Q: What surface of the target, a cyclophilin-like domain-containing protein from Pasteurellaceae, does this antibody Fv cover?

A: It covers a patch of strands bearing tyrosines and acidic side chains, along with neighbouring loops that present a tryptophan and several prolines. The structures and changes in binding described here are all computed predictions, not laboratory measurements.

Q: The target sequence is: MNVKITLDSGVYSATLANNPTSQSFWQQLPVTSTLDNYGSNEKVVYLKEKLSTQNAPVAYTGKTGDIAYYAPWGNIAMFLDKGPYAPGLIYMGKFNGDLTALSQSTQIKFERAE

The starting Fv is: VH: QVQLQESGPGLVKPSETLSLTCTVSGFSVKGYQWHWVRQAPGKGLEWLGVILKPGLAFYNTPFTSRLTISVDTSKNQFSLKLSSVTAADTAVYYCAREDDYLIVHWGQGTLVTVSS VL: EIVLTQSPDFQSVTPKEKVTITCRASQSVEGNLHWYQQKPDQSPKLLIKHASILESGIPSRFSGSGSGTDFTLTINSLEAEDAATYYCQQEKSSQLTFGQGTKLEIK

Predicted starting complex, target first:
């Protein structure tokens, strides 16, 4: 599933995996939010509605460029660098754009790609 | 090293508002999640809530009507206000920071007594 | 709300013995169960994260196990400095809860 991502500096793309969590996010698009820092290695988007955790692995460690869902707090996590091992973290896909642009942005919009 | 220090009045009258401030040293309050946890004398730990960013906080369900957590980035502080206090709100109050999704850094705690 | 029930509430222990503390969740918390140590007049200290992973700087005599609803903290060969209260803690659905605590005292 291809997603259009609009950041402060321009328009980029992401590729979502085919899993229940990514599908539930797809059904909520478009999503517009602030894009906030979490520590030094993540950008986060706090969602108003929880995503599905059906059939999700119990944990994983986020990798550079990953888009993931952190179920305990209901946020999207976008990794600028390797993240910690985290139970409840669910892989969703990859950001295909410029990580520097992601790091410097304060707003984000996700849309289904045409 | 992250250092956290709670401050505020140690004595609050029943029905009034308990107000505490946590001063953060060594790190900016920006980009982190900040918790309040309390402990009544001789009792266990009770999570009160977390502030994720200015204007976005989650509260322990029993406290949603009485509790406000806020952050002041210009002073590098975050705060707690608990309204309509009773003797049951007498406790040591801790501020704390997350690290890697876990509460890791704790303040020293401050005792607040609600005197009736 | 997810309730964490610890057992025992209190235990008088002898140095060098193995100590086991349990934590039962009212519903599954998967691997999001953590253990804290609180010595008298001190702030809590993270001990075990994600059920079984030692926090940096914690002695190897501490270990944790379990998943879902049933979790165990073990102290192999207790030391006198381990006299403290131990709390399990979970997070799920933007809510955190602590167990009621288990106090260990030295005989």
């Amino acid at each position: 599933m291809n997603v259009k991502i609009t950041l402060d500096s321009g328009v980029y793309s992401a590729t979502l995996a085919n899993n229940p969590t990514s599908q539930s996010f797809w059904q909520q698009l478009p999503v517009t939010s602030t894009l906030d820092n979490y520590g030094s290695n993540e950008k986060v988007v706090y969602l108003k509605e929880k995503l599905s955790t059906q059939n999700a692995p119990v944990a994983y460690t986020g990798k550079t460029g990953d888009i993931a869902y952190y179920a305990p707090w209901g946020n999207i996590a976008m990794f600028l660098d390797k993240g910690p091992y985290a139970p409840g973290l669910i892989y969703m896909g990859k950001f295909n754009g410029d990580l520097t642009a992601l790091s410097q942005s304060t707003q984000i919009k996700f849309e289904r790609a045409e | 090293q992250v250092q956290l220090q709670e401050s505020g009045p140690g004595l609050v009258k029943p029905s009034e508002t308990l107000s505490l401030t946590c001063t953060v040293s060594g790190f900016s309050v920006k980009g982190y999640q900040w918790h309040w946890v309390r402990q009544a004398p001789g009792k266990g730990l009770e999570w009160l809530g977390v502030i994720l960013k200015p204007g976005l906080a989650f509260y322990n369900t029993p406290f949603t009507s009485r509790l406000t957590i806020s952050v002041d980035t210009s002073k590098n502080q975050f705060s707690l206000k608990l309204s309509s206090v009773t003797a049951a709100d007498t406790a040591v109050y801790y501020c704390a920071r997350e690290d890697d999704y876990l509460i890791v850094h704790w303040g020293q705690g401050t005792l607040v007594t609600v005197s009736s | 709300e997810i309730v964490l029930t610890q057992s025992p509430d209190f235990q008088s222990v002898t140095p060098k013995e193995k100590v086991t503390i349990t934590c039962r969740a009212s519903q599954s918390v998967e691997g999001n169960l953590h253990w804290y140590q609180q010595k008298p007049d001190q702030s809590p200290k993270l001990l075990i994260k994600h059920a079984s992973i030692l926090e940096s700087g914690i002695p190897s005599r501490f270990s944790g196990s379990g998943s879902g609803t049933d979790f165990t903290l073990t102290i192999n060969s207790l030391e006198a400095e381990d006299a403290a209260t131990y709390y399990c803690q979970q997070e799920k659905s933007s809510q955190l809860t602590f167990g009621q605590g288990t106090k260990l005292e030295i005989k």

How do we refer to their residues?

A: H: and L: mark the binder's heavy and light chains, and target residues have no prefix. Numbering is sequential along each chain, not an antibody scheme. Each candidate is made from, and compared with, the best design so far, called the template.

Q: H:His35, in CDR-H1, has no consistent contact with the target. Would H:His35 to Met be considered an affinity-maturing change?

A: No, it sharply erodes predicted affinity, and the Fv can no longer be placed reliably on the target. Direct contacts don't explain this. The ring may support neighbouring binder residues in a way that flexible methionine cannot.

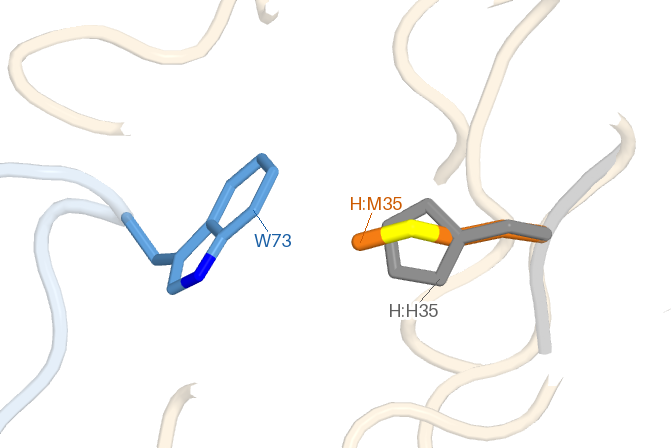
H:His35 to Met is shown near Trp73, with the old side chain in gray, the new one in orange and the target in blue. In every panel, a dashed line is a polar contact in that particular model; the text counts only contacts that most of the models share.

Q: L:Ser94, in CDR-L3, lies against Trp73 and forms a backbone-to-backbone hydrogen bond with Pro72. Following L:Ser94 to Ile, how does the candidate compare with the template?

A: It is predicted to bind far worse, with no dependable bound arrangement. Where the backbones approach this closely, a larger, branched side chain may not fit.

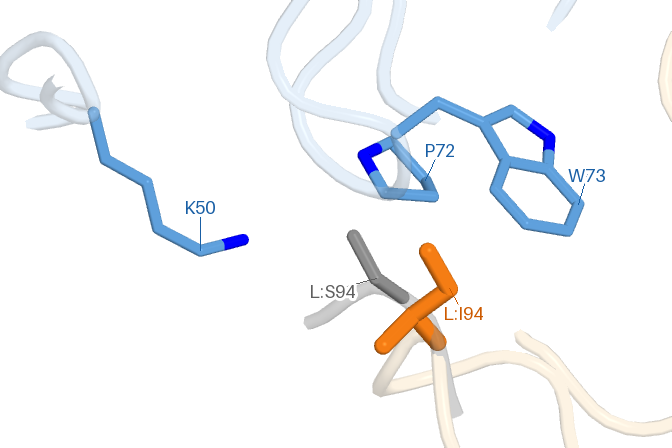
L:Ser94 to Ile is shown with Lys50, Pro72 and Trp73.

Q: H:Leu52, in CDR-H2, rests against Tyr46. Is H:Leu52 to Tyr predicted to strengthen or weaken binding?

A: To weaken it greatly. The pose becomes too uncertain to assign new contacts. H:Lys53 and H:Leu56 also gather around Tyr46, so an added ring may overcrowd that cluster.

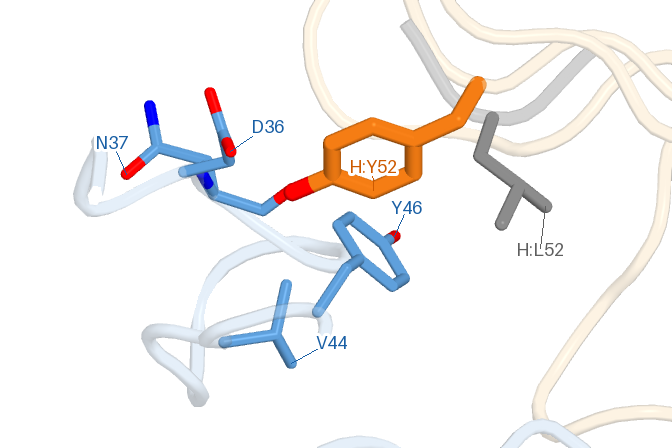
H:Leu52 to Tyr is overlaid on the earlier design's pose, beside Asp36, Asn37, Val44 and Tyr46.

Q: Back at L:Ser94, beside Pro72 and Trp73, is the L:Ser94 to Tyr candidate worse at binding than the template?

A: Yes, far worse in the prediction, again without a trustworthy pose. Both a branched and an aromatic replacement fare badly, which suggests that this position needs a small residue.

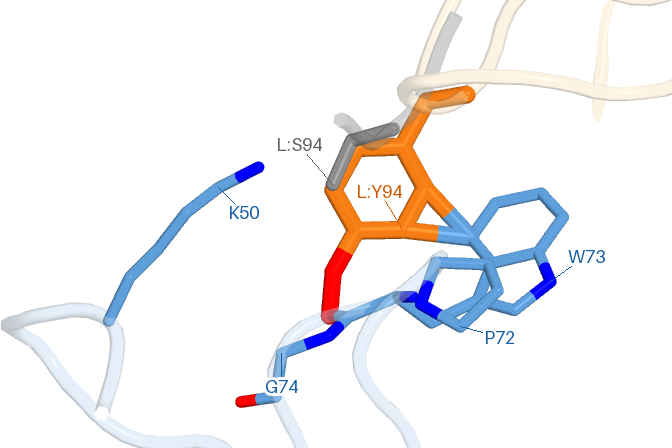
L:Ser94 to Tyr is shown with Lys50, Pro72, Trp73 and Gly74.

Q: L:Ile53, in CDR-L2, touches Tyr85. Would you expect L:Ile53 to Val to destabilise the complex?

A: No, predicted stability stays about the same. The shorter valine loses regular contact with the target, so that touch probably contributes little. The template keeps isoleucine.

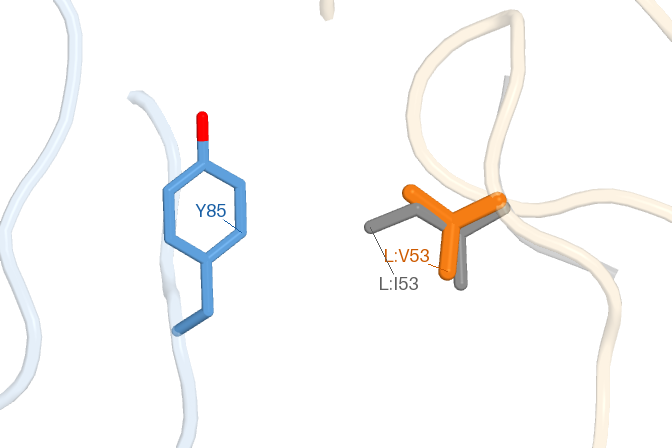
L:Ile53 to Val is shown beside Tyr85.

Q: H:Tyr101, in CDR-H3, nestles among Tyr38, Tyr70, Pro84 and Ala86. It has a backbone hydrogen bond to Tyr38, and its hydroxyl bonds to Glu42. Would H:Tyr101 to Phe mature affinity?

A: No, predicted affinity falls steeply, and no convincing complex emerges. Phenylalanine keeps the ring but lacks the hydroxyl, so the likely cost is leaving the carboxylate of Glu42 covered without a polar partner.

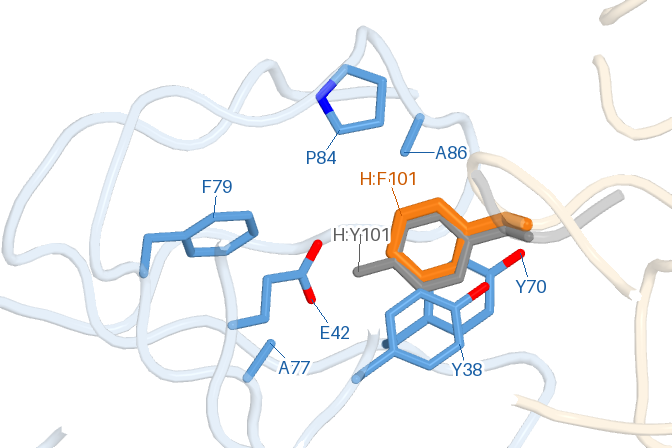
H:Tyr101 to Phe is shown among Tyr38, Glu42, Tyr70, Pro84 and Ala86.

Q: L:Asn32, in CDR-L1, sits against Pro87 and hydrogen-bonds to its backbone. How does binding compare after L:Asn32 to Glu?

A: It is predicted to be far worse than the template's, and the Fv's placement is uncertain. Glutamate is longer, negatively charged and unable to donate a hydrogen bond as the amide can, so it probably suits this backbone poorly.

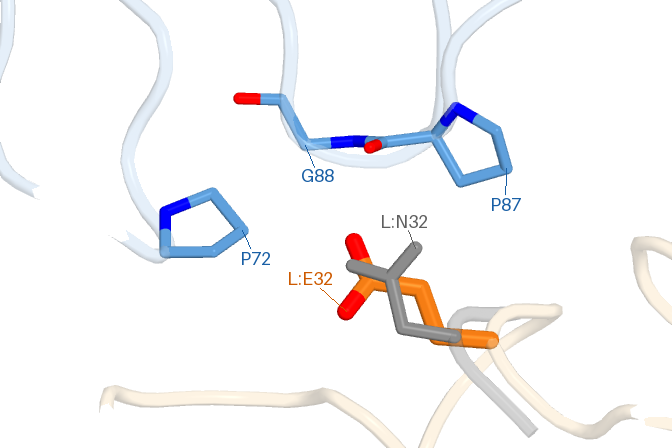
L:Asn32 to Glu is shown with Pro72, Pro87 and Gly88.

Q: Returning to H:Tyr101, with its ring packing and its bond to Glu42, is H:Tyr101 to Arg predicted to strengthen or weaken binding?

A: Neither; predicted binding stays about the same. Arginine keeps the backbone bond, lies against Tyr38 and Tyr70, and forms a salt bridge with Glu42. That pairing may offset the lost packing with Pro84 and Ala86. The starting design remains the template.

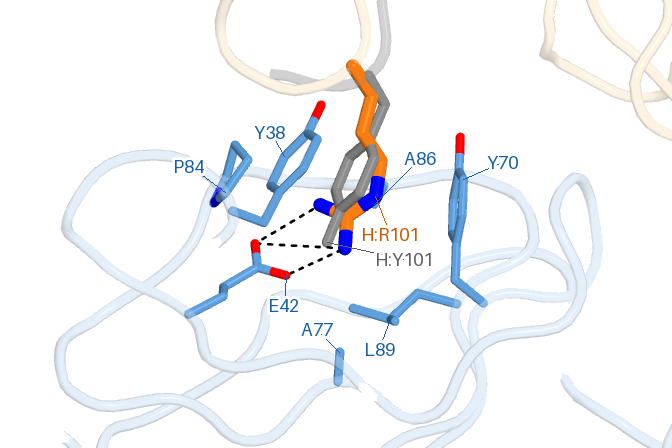
H:Tyr101 to Arg is shown among Tyr38, Glu42, Tyr70, Pro84 and Ala86.

Q: H:Gln33, in CDR-H1, leans on Tyr38 and hydrogen-bonds to Tyr46. Is H:Gln33 to Arg worse at binding than the template?

A: No, it is predicted to be far better, and it becomes the template. Arginine preserves those interactions and adds a hydrogen bond to Asn75, although L:Leu96 loses contact with Trp73. Its reach and multiple donor groups probably let it link polar side chains that glutamine cannot span.

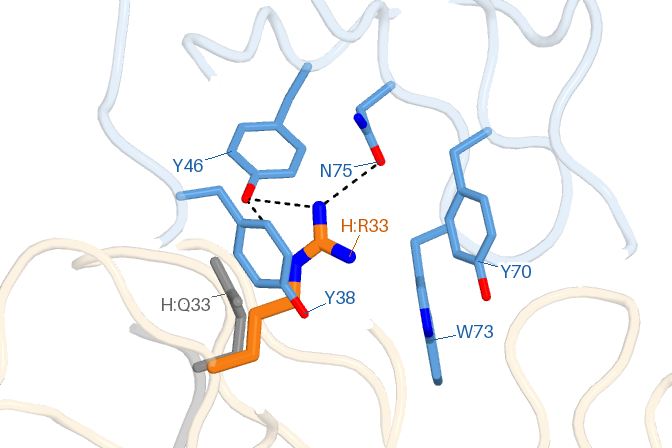
H:Gln33 to Arg is shown with Tyr38, Tyr46, Tyr70, Trp73 and Asn75.

Q: H:Phe58, in CDR-H2, lies against Trp73. Would you expect H:Phe58 to Trp to destabilise the complex?

A: No, modelled stability is about the same. The larger ring still meets Trp73 but finds no new partner, so the extra surface apparently adds little. The change is not kept.

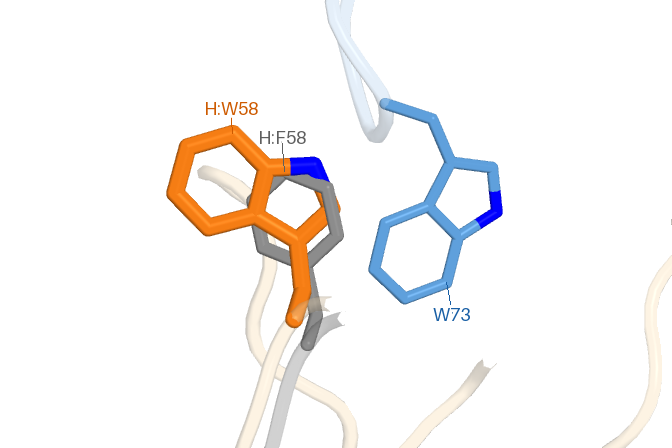
H:Phe58 to Trp is shown beside Trp73.

Q: At that same contact with Trp73, would H:Phe58 to His count as affinity-maturing?

A: Yes, it improves predicted affinity and joins H:Arg33 in the template. Histidine touches Trp73 just as phenylalanine does, so the contacts don't explain the gain.

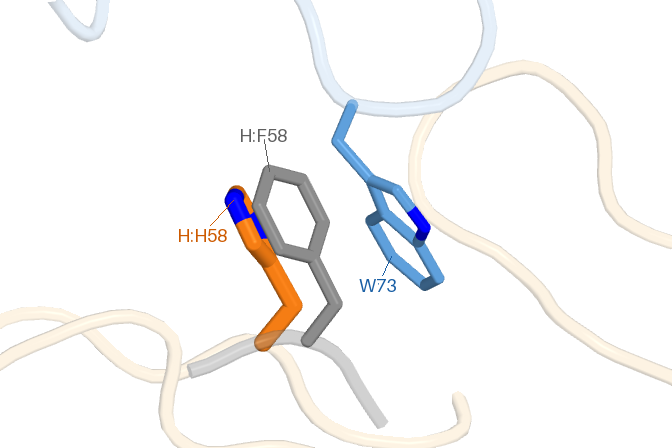
H:Phe58 to His is shown beside Trp73.

Q: L:Ser93, in CDR-L3, only grazes Lys50 and Pro72. Following L:Ser93 to Gly, how does the candidate compare?

A: It is predicted to bind comparably. Glycine is just as marginal to those residues, suggesting that the serine side chain does little at the interface. The template is unchanged.

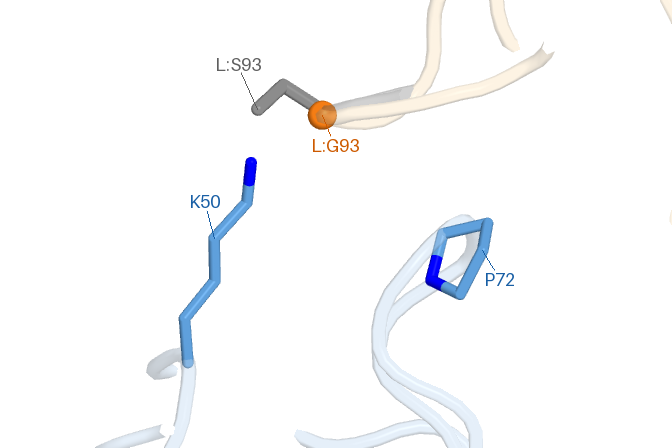
L:Ser93 to Gly is shown near Lys50 and Pro72.

Q: H:Tyr101 still bonds to Glu42 from among Tyr38, Tyr70, Pro84 and Ala86. Is H:Tyr101 to Lys predicted to strengthen or weaken binding?

A: To weaken it, so tyrosine stays. Lysine forms a salt bridge with Glu42 and keeps the backbone bond and most of the packing, though not with Pro84. A partner for Glu42 thus seems insufficient alone. Tyrosine and arginine both combine a donor with a broad, flat group, whereas phenylalanine and lysine each offer only one of these features.

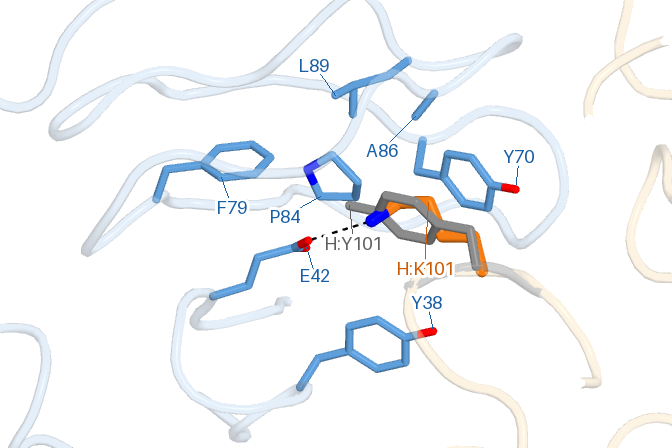
H:Tyr101 to Lys is shown among Tyr38, Glu42, Tyr70, Pro84 and Ala86.

Q: L:Gly31, in CDR-L1, scarcely reaches Val58 and Pro87. Is L:Gly31 to Leu worse at binding than the template?

A: No, it is predicted to be better, and it is carried forward. Leucine settles against Val58 and Pro87, probably covering nonpolar surface that glycine leaves open. Elsewhere, H:Lys53 gains packing with Asp36 and H:Tyr101 with Glu42, while L:Asn32 recovers its bond to the Pro87 backbone, which the preceding template lacks. Some of the benefit may therefore be indirect.

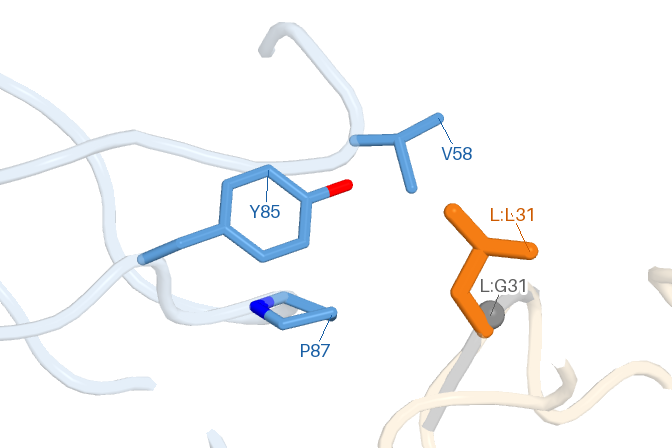
L:Gly31 to Leu is shown with Val58, Tyr85 and Pro87.

Q: With L:Leu31 in place, L:Ser93 still just brushes Lys50 and Pro72. Would L:Ser93 to Gly destabilise this complex?

A: No, computed stability again stays about level. Glycine makes the same faint contacts, and H:Tyr101 loses its packing against Glu42 at no evident cost. Serine is retained.

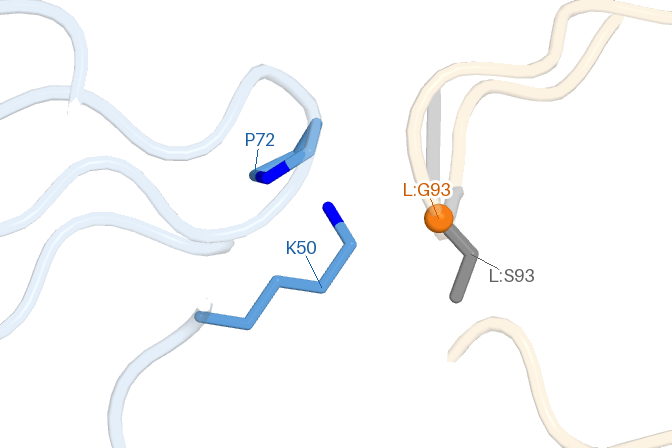
L:Ser93 to Gly is shown with Lys50 and Pro72.

Q: In the current template, H:His35 lies at the fringe of Trp73. Would H:His35 to Phe mature affinity?

A: No, predicted affinity stays flat, and histidine remains. Phenylalanine makes fuller contact with Trp73 without a clear benefit. Its tolerance fits the idea that a ring matters here, although the methionine candidate comes from a different template, which limits the comparison.

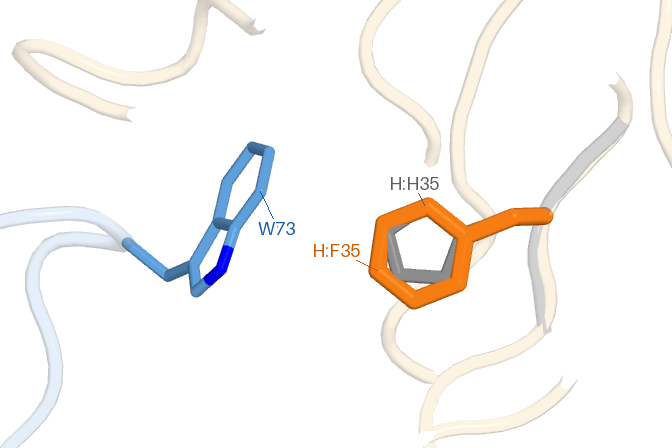
H:His35 to Phe is shown beside Trp73.

Q: H:Arg33 now lies against Tyr38 and Trp73 and hydrogen-bonds to Tyr46 and Asn75. Following H:Arg33 to Tyr, how does binding compare?

A: It is predicted to be far worse, so arginine stays. Tyrosine contacts Tyr38, Tyr46 and Trp73 and still bonds to Tyr46, but not to Asn75. Packing also disappears between H:Leu52 and Trp73, H:Lys53 and Asp36, and H:Tyr101 and Glu42. Glutamine likewise misses Asn75, which points to the value of that bond, and the rigid ring may also disturb the wider fit.

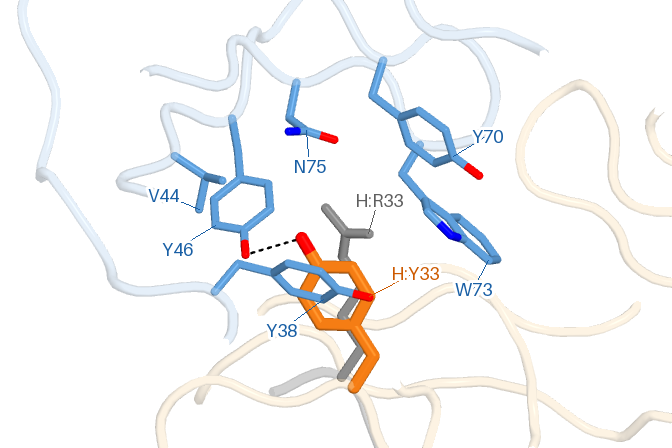
H:Arg33 to Tyr is shown with Tyr38, Tyr46, Trp73 and Asn75.

Q: H:His58 rests on Trp73. Is H:His58 to Tyr predicted to strengthen or weaken binding?

A: Neither; the prediction is about the same, and histidine is kept. Tyrosine maintains the contact with Trp73, while H:Leu52 loses its own. Every ring tried here reaches that tryptophan, and the contacts leave their ranking unexplained.

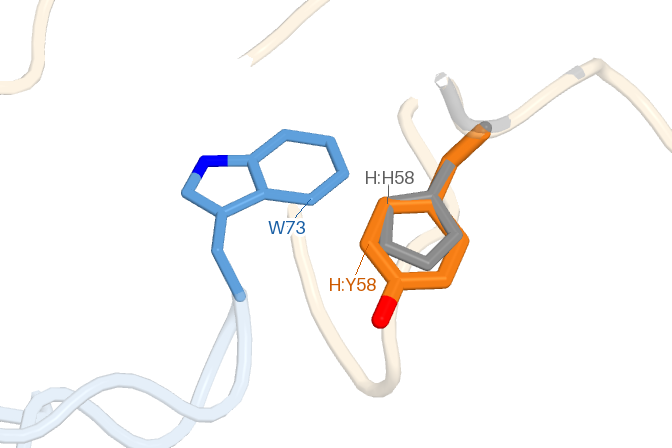
H:His58 to Tyr is shown beside Trp73.

Q: Which design ranks best overall?

A: The one combining H:Gln33 to Arg, H:Phe58 to His and L:Gly31 to Leu. It is predicted to bind far better than the start, and its interface is modelled with confidence.

Its sequence is: VH: QVQLQESGPGLVKPSETLSLTCTVSGFSVKGYRWHWVRQAPGKGLEWLGVILKPGLAHYNTPFTSRLTISVDTSKNQFSLKLSSVTAADTAVYYCAREDDYLIVHWGQGTLVTVSS VL: EIVLTQSPDFQSVTPKEKVTITCRASQSVELNLHWYQQKPDQSPKLLIKHASILESGIPSRFSGSGSGTDFTLTINSLEAEDAATYYCQQEKSSQLTFGQGTKLEIK

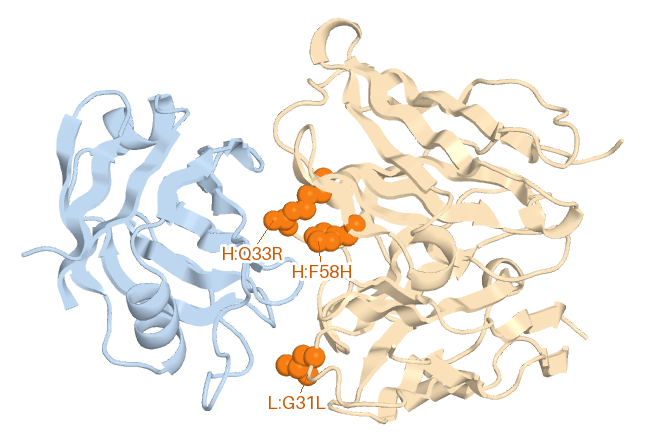
The whole final complex is shown with the target in pale blue, the binder in pale orange and the side chains that differ from the start as orange spheres.

Q: What does this target want from a binder?

A: Over the strands, the predictions favor side chains that both pack against tyrosines and donate hydrogen bonds. That means arginine at H:33, reaching Tyr46 and Asn75, and a flat donor for Glu42 at H:101, either tyrosine or, in the starting background, arginine. H:Leu52 covers Tyr46, while H:Lys53 pairs with Asp36, though no candidate tests that lysine.

Over the loops, they favor a ring at H:58 against Trp73, with histidine ahead of phenylalanine and tyrosine comparable to histidine. They also favor a nonpolar leucine at L:31 against Val58 and Pro87, asparagine at L:32 for the Pro87 backbone, and a small serine at L:94 beside Pro72. Trimming L:53 or L:93 makes little predicted difference.

The predictions argue against bulk at L:94, tyrosine at H:33 or H:52, glutamate at L:32, methionine in place of a ring at H:35, and giving up either the donor or the flat shape at H:101.